Interface mutations in an antibody Fv against ribosomal protein bS18

Target, bacterial small ribosomal subunit protein bS18: MARRNKPCYFCTNKKAKLDYKEVKTLERFLTNRGKIVPRRITGNCAKHQRQLTRAIKRARNIALLPYVKE

Starting Fv: VH: EVQLVQSGAEVKKPGASVKVSCKASGYTFTDYVIHWVRQAPGQGLEWIGGIDLREGDTYYRRKFQGRVTMTADTSTSTVYMELSSLRSEDTAVYYCARLNFLGLSNSDYFDYWGQGTLVTVSS VL: DVQVTQSPSSLSASVGDRVTITCRSSQSIDSSSGNIYLSWYLHKPGKAPQLLIYDVSTRASGVPDRFSGSGSGTDFTLTISSLQPEDFATYYCLQIFIFRATFGQGTKVEIK

H: and L: mark the binder's heavy and light chains, and unprefixed residues are the target's. Numbering is sequential along each chain.

The site mixes helices and loops. Acidic heavy-chain residues meet Arg4, Lys6, Lys35 and Arg40, while CDR-L3 lies against nonpolar Tyr9, Phe29, Val37 and Ile41. All structures and binding outcomes here are computational predictions, not measurements. Each variant is built on and compared with the reference, the best design so far.

1. H:Arg54Lys and H:Asn106Gly. The arginine rests against like-charged Arg40, and the asparagine hydrogen-bonds to the Asn5 backbone. Predicted affinity is essentially unchanged, so the start remains the reference. Glycine only grazes Arg4 and Pro7, while lysine sits near Arg3 and Arg40, probably preserving any repulsion.

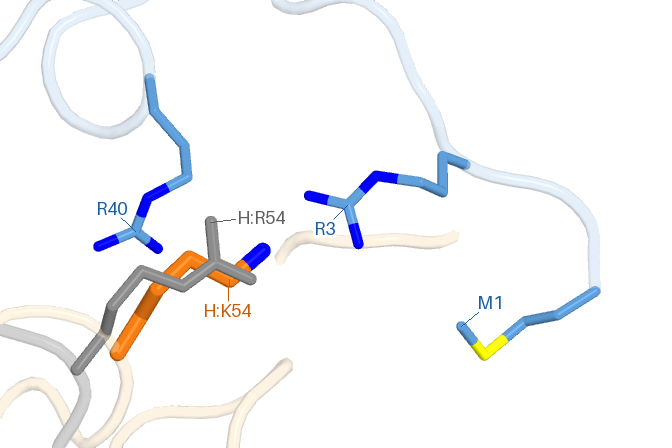
H:Arg54Lys, with the old side chain gray, the new one orange, and target Met1, Arg3 and Arg40 blue. These views use one predicted model apiece and draw its polar contacts as dashes; only those that persist from model to model count as bonds in the text.

2. H:Ser107Thr and L:Arg100Thr. The serine has no stable contact, whereas the arginine hydrogen-bonds to the backbone of Arg28 and Leu30. The variant ranks level with the reference. Neither threonine engages the target, and CDR-L1 loses contacts with Tyr9, Thr12 and Thr42, suggesting that these interactions are dispensable in this background.

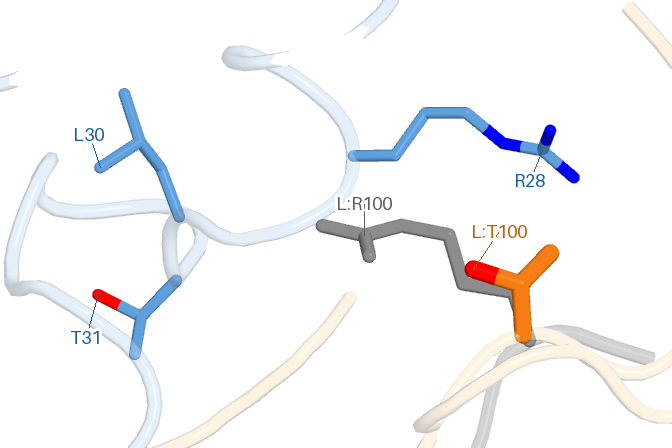
L:Arg100Thr beside Arg28, Leu30 and Thr31.

3. H:Arg54Ser and L:Arg100Glu replace the arginines facing Arg40 and the Arg28/Leu30 backbone, respectively. No clear gain or loss is predicted. Serine hydrogen-bonds to Arg40, but glutamate merely brushes Arg28, and the same CDR-L1 contacts disappear. Reduced repulsion may offset the lost bonds.

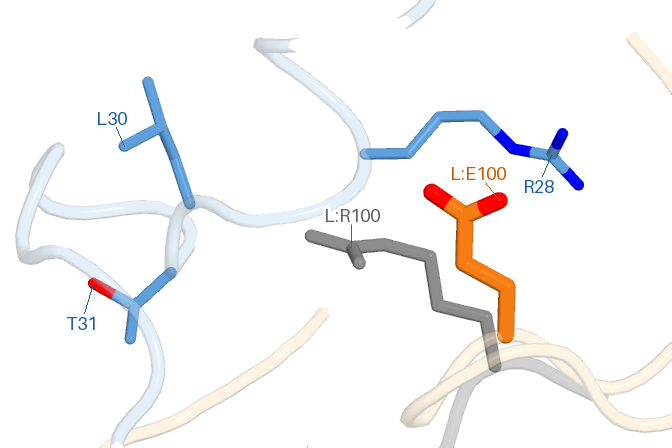
L:Arg100Glu with Arg28, Leu30 and Thr31.

4. H:Ser107Trp and L:Tyr37Arg. The serine lacks a steady partner, and the tyrosine lies against Lys6. The ranking hardly moves. Tryptophan reaches Ile41 and bonds to the Arg40 backbone, while arginine scarcely meets Lys6. H:Phe101 and H:Asp108 lose their bonds to Arg4, so gains and losses may cancel.

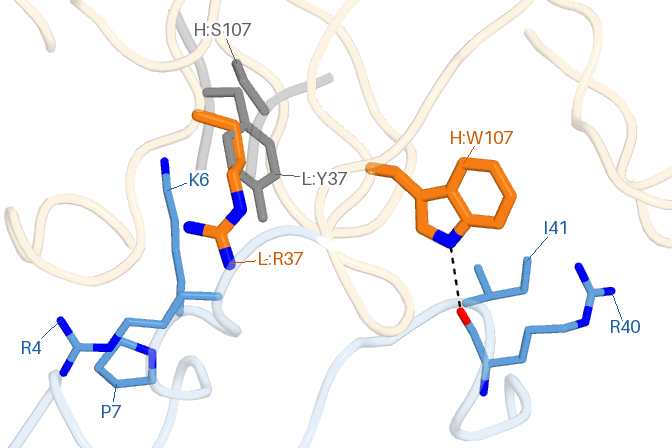
L:Tyr37Arg and H:Ser107Trp among Arg4, Lys6, Pro7, Arg40 and Ile41.

5. H:Asp52Glu and L:Asn35Asp. The original aspartate forms a salt bridge with Arg40, and the asparagine bonds to the Thr42 backbone. This pair is predicted to strengthen binding and becomes the reference. H:Glu52 keeps the bridge, H:Leu102 meets Ala2, and H:Gly103 gains a backbone bond with Arg3. L:Asp35 disengages, and its neighbors lose contacts with Tyr9 and Thr12. Glutamate's extra reach may let the heavy chain settle better, though neither mutation is tested alone.

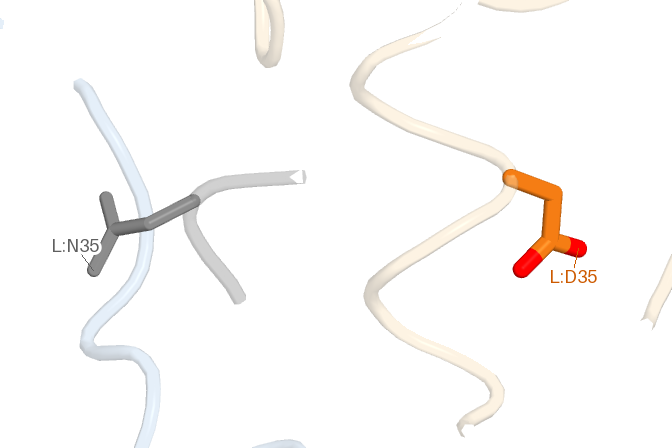
L:Asn35Asp, with the old binder overlaid on the new pose and no target residue near enough to draw.

6. H:Glu52Asp and L:Ile98Leu. The glutamate pairs with Arg40, while the isoleucine touches Phe29, Val37 and Thr42. The variant ranks lower. Aspartate retains the bridge and touches Ile41, but leucine trades Val37 and Thr42 for Arg28, and L:Phe97 loses Phe29. Isoleucine's branching may fit this nonpolar patch better, although the shorter acid could also contribute.

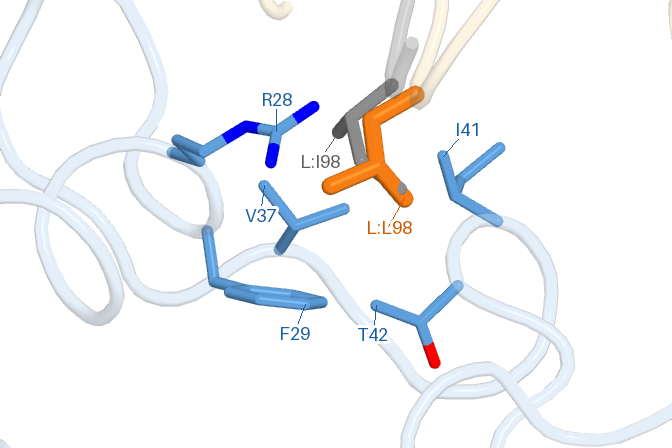
L:Ile98Leu amid Arg28, Phe29, Val37, Ile41 and Thr42.

7. H:Glu55Phe and H:Ser105Thr. In the reference, the glutamate only skims Lys35 and Arg40, as the serine does Asn5. Predicted affinity is lower. Phenylalanine grazes Arg40 and threonine grazes Asn5, so direct contacts explain little. Losing a negative charge near a basic surface is one possible cause.

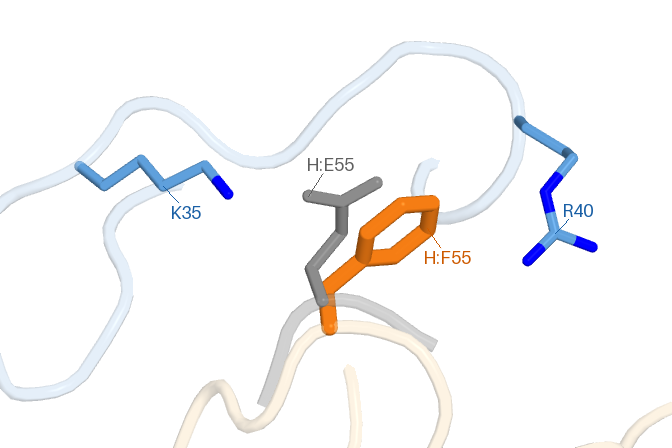
H:Glu55Phe near Lys35 and Arg40.

8. H:Arg54Glu and L:Ser31Gly. The arginine leans on Arg40, the serine on Asn13. The result is a predicted loss, despite a new salt bridge from H:Glu54 to Arg40. Glycine hardly reaches Asn13, H:Gly103 loses its Arg3 bond, and L:Ile98 leaves Thr42. These changes, or a more flexible CDR-L1, may outweigh the charge pairing.

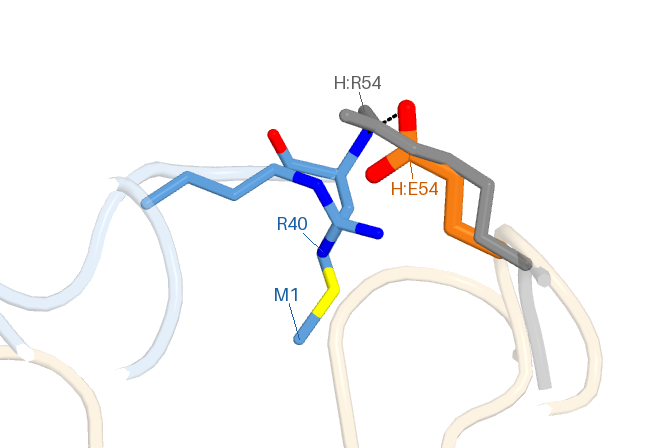
H:Arg54Glu with Met1 and Arg40.

9. H:Asp108Glu and L:Arg100Val. The aspartate bridges Arg4 and Lys6, and the arginine bonds to the Arg28/Leu30 backbone. This variant is far inferior by the score. Glutamate keeps both bridges, while valine makes no lasting contact. The missing backbone bonds are a tempting explanation, but variants 2 and 3 lose them without penalty. The changed background, valine itself or the longer acid may matter.

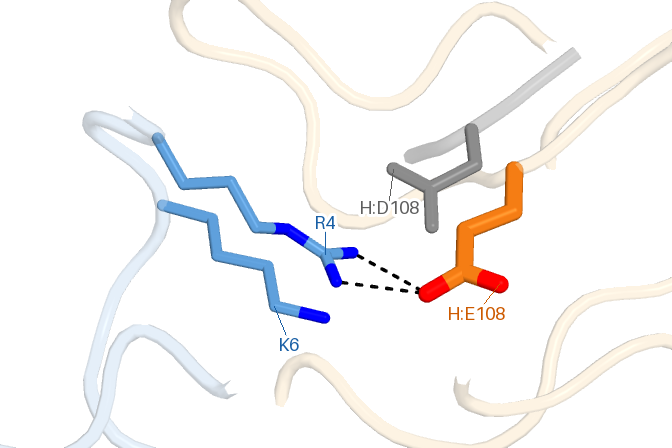
H:Asp108Glu beside Arg4 and Lys6.

10. L:Asp35Asn and L:Phe99Ile. The aspartate has no regular partner, and the phenylalanine rests on Ile41. The variant ranks higher and becomes the reference, with H:Glu52 retained. The restored asparagine again bonds to the Thr42 backbone and isoleucine keeps the Ile41 contact, though H:Gly103 loses its Arg3 bond. A neutral amide may suit that backbone better, a smaller hydrophobe may fit Ile41 better, or both.

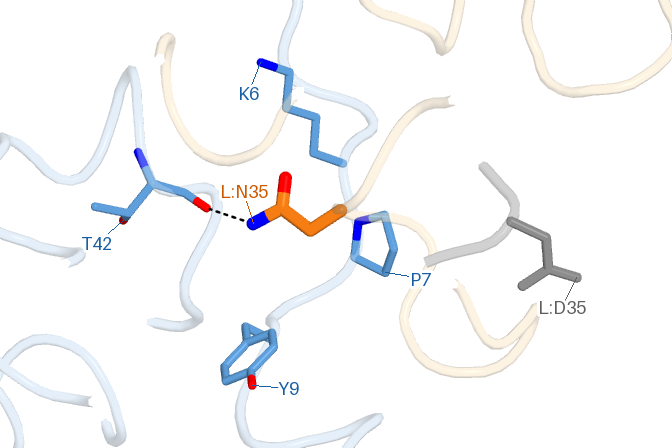
L:Asp35Asn near Lys6, Pro7, Tyr9 and Thr42, with the old binder overlaid on the new pose.

11. H:Gly103Ser and H:Asn106Tyr. The glycine lightly touches Arg3, and the asparagine sits against Asn5. Predicted affinity stays about the same. The pose shifts, with tyrosine on Asn5, serine skimming Arg3 through Asn5, and H:Phe101 meeting Arg4. CDR-H3 seems to accommodate the added bulk without profiting from it.

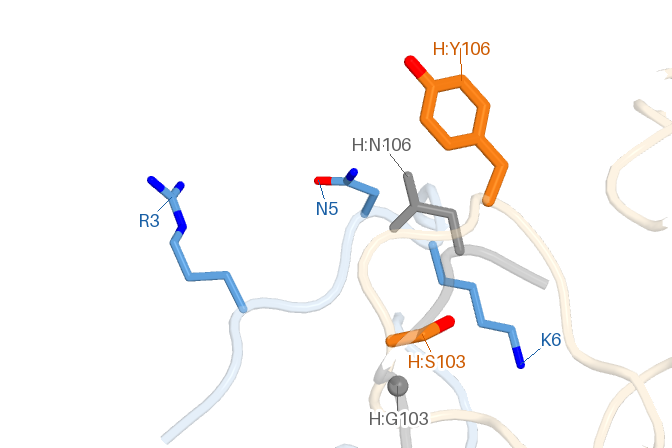
H:Asn106Tyr and H:Gly103Ser with Arg3, Asn5 and Lys6.

12. H:Leu102Phe and L:Ile29Asp. The leucine brushes Ala2, Arg3 and Arg40, while the isoleucine has no consistent contact. The variant roughly ties with the reference. In a shifted pose, phenylalanine lies along Ala2, Arg3 and Arg4, and aspartate just reaches Arg28. Extra packing against a possibly mobile terminus may be worth little.

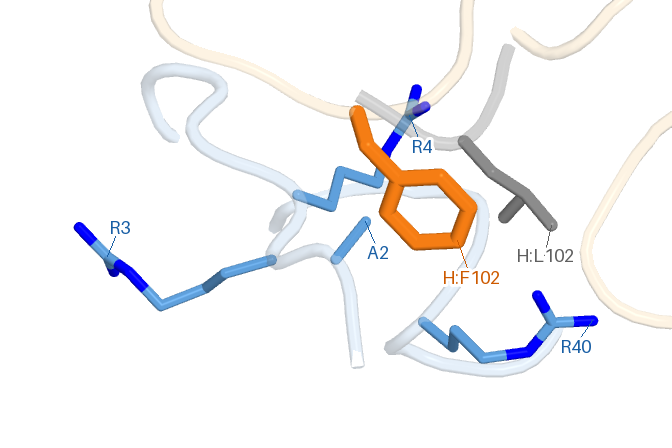
H:Leu102Phe near Ala2, Arg3, Arg4 and Arg40.

13. H:Thr58Gln and L:Gly34Tyr. The threonine bonds to Asn32 through both backbone and side chain, and the glycine grazes Pro7 and Thr12. Predicted binding is little changed. Glutamine keeps only the backbone bond, while tyrosine covers Thr12 and Asn13, perhaps an even exchange.

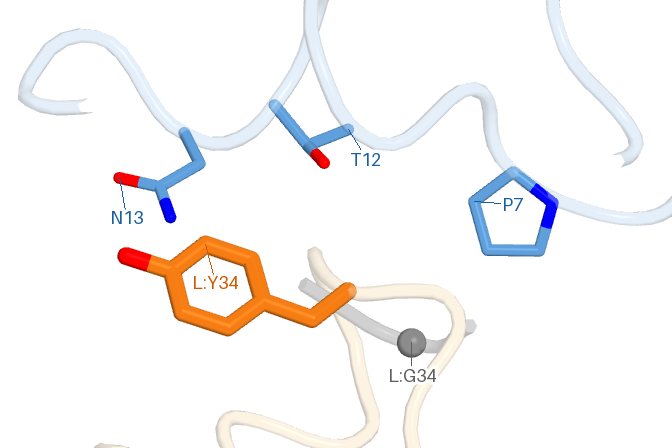
L:Gly34Tyr beside Pro7, Thr12 and Asn13.

14. H:Glu52Phe and H:Phe101Asp. Both old residues touch Ile41, and the glutamate also bridges to Arg40. The mutations are predicted to weaken binding. The pose moves, H:Phe52 meets Pro38 and Ile41, H:Asp101 finds no steady partner, and H:Thr58 loses its backbone bond with Asn32. H:Glu55 now pairs with Arg40, apparently without making up for the lost bridge and packing.

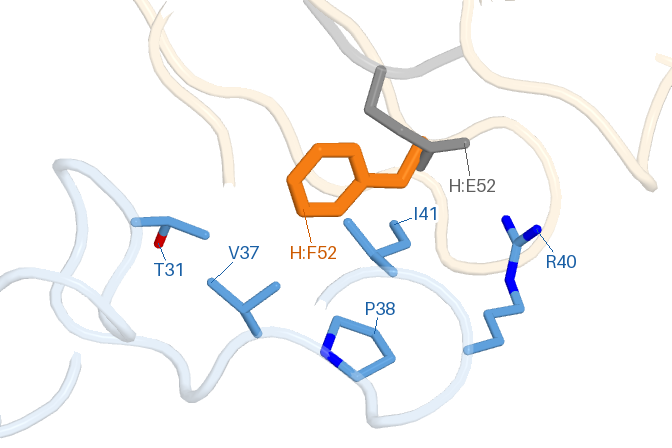
H:Glu52Phe among Thr31, Val37, Pro38, Arg40 and Ile41.

15. L:Ser33Phe and L:Arg100Trp. The serine skims Thr12 and Asn13, and the arginine holds the Arg28/Leu30 backbone. The variant is inferior by the score. Phenylalanine makes no stable contact, tryptophan keeps only the Arg28 bond, and L:Ile98 loses Val37 and Thr42. The added bulk may disturb how CDR-L3 sits.

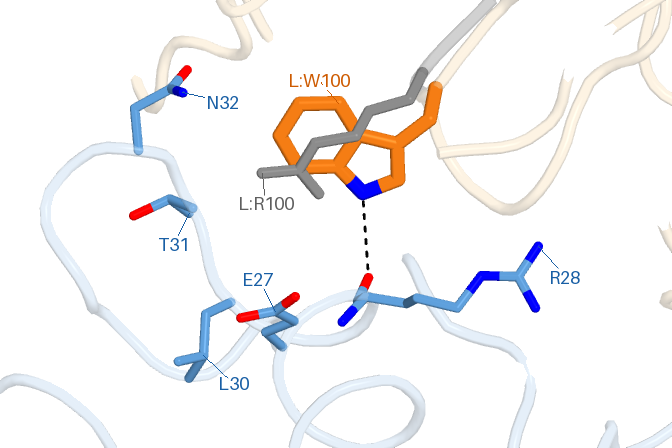
L:Arg100Trp with Glu27, Arg28, Leu30, Thr31 and Asn32.

The best design overall is variant 10: VH: EVQLVQSGAEVKKPGASVKVSCKASGYTFTDYVIHWVRQAPGQGLEWIGGIELREGDTYYRRKFQGRVTMTADTSTSTVYMELSSLRSEDTAVYYCARLNFLGLSNSDYFDYWGQGTLVTVSS VL: DVQVTQSPSSLSASVGDRVTITCRSSQSIDSSSGNIYLSWYLHKPGKAPQLLIYDVSTRASGVPDRFSGSGSGTDFTLTISSLQPEDFATYYCLQIFIIRATFGQGTKVEIK

It differs from the start only by H:Asp52Glu and L:Phe99Ile, yet ranks far higher. Confidence in its predicted interface is moderate.

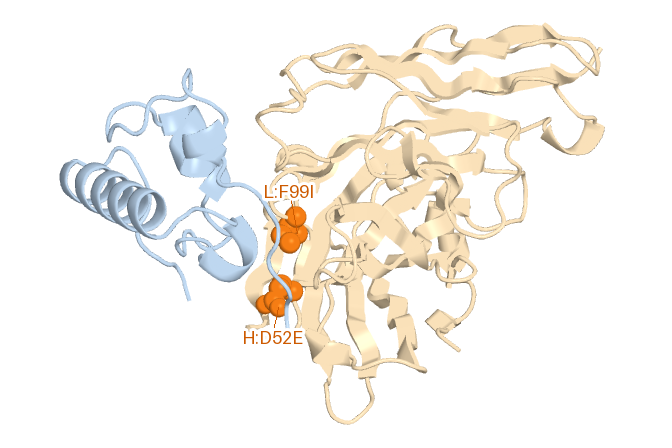
The final complex, with the target pale blue, the binder pale orange, and side chains that differ from the start as orange spheres.

Against this target, the predictions favor acids facing its basic residues: H:Glu52 at Arg40, H:Asp57 at Lys35 and H:Asp108 at Lys6. They also favor closely fitted hydrophobes, with L:Phe97 and L:Ile98 around Phe29, and L:Ile99 and H:Phe101 on Ile41. Hydrogen bonds from H:Thr58, L:Asn35 and L:Arg100 to the target backbone complete the site.

Because the mutations come in pairs, the cautions are tentative. The predictions disfavor aromatics in place of H:Glu52 or H:Glu55, leucine in place of L:Ile98, and hydrophobic replacements for L:Arg100, especially valine together with H:Asp108Glu. An added salt bridge or extra peripheral packing does not guarantee higher predicted affinity.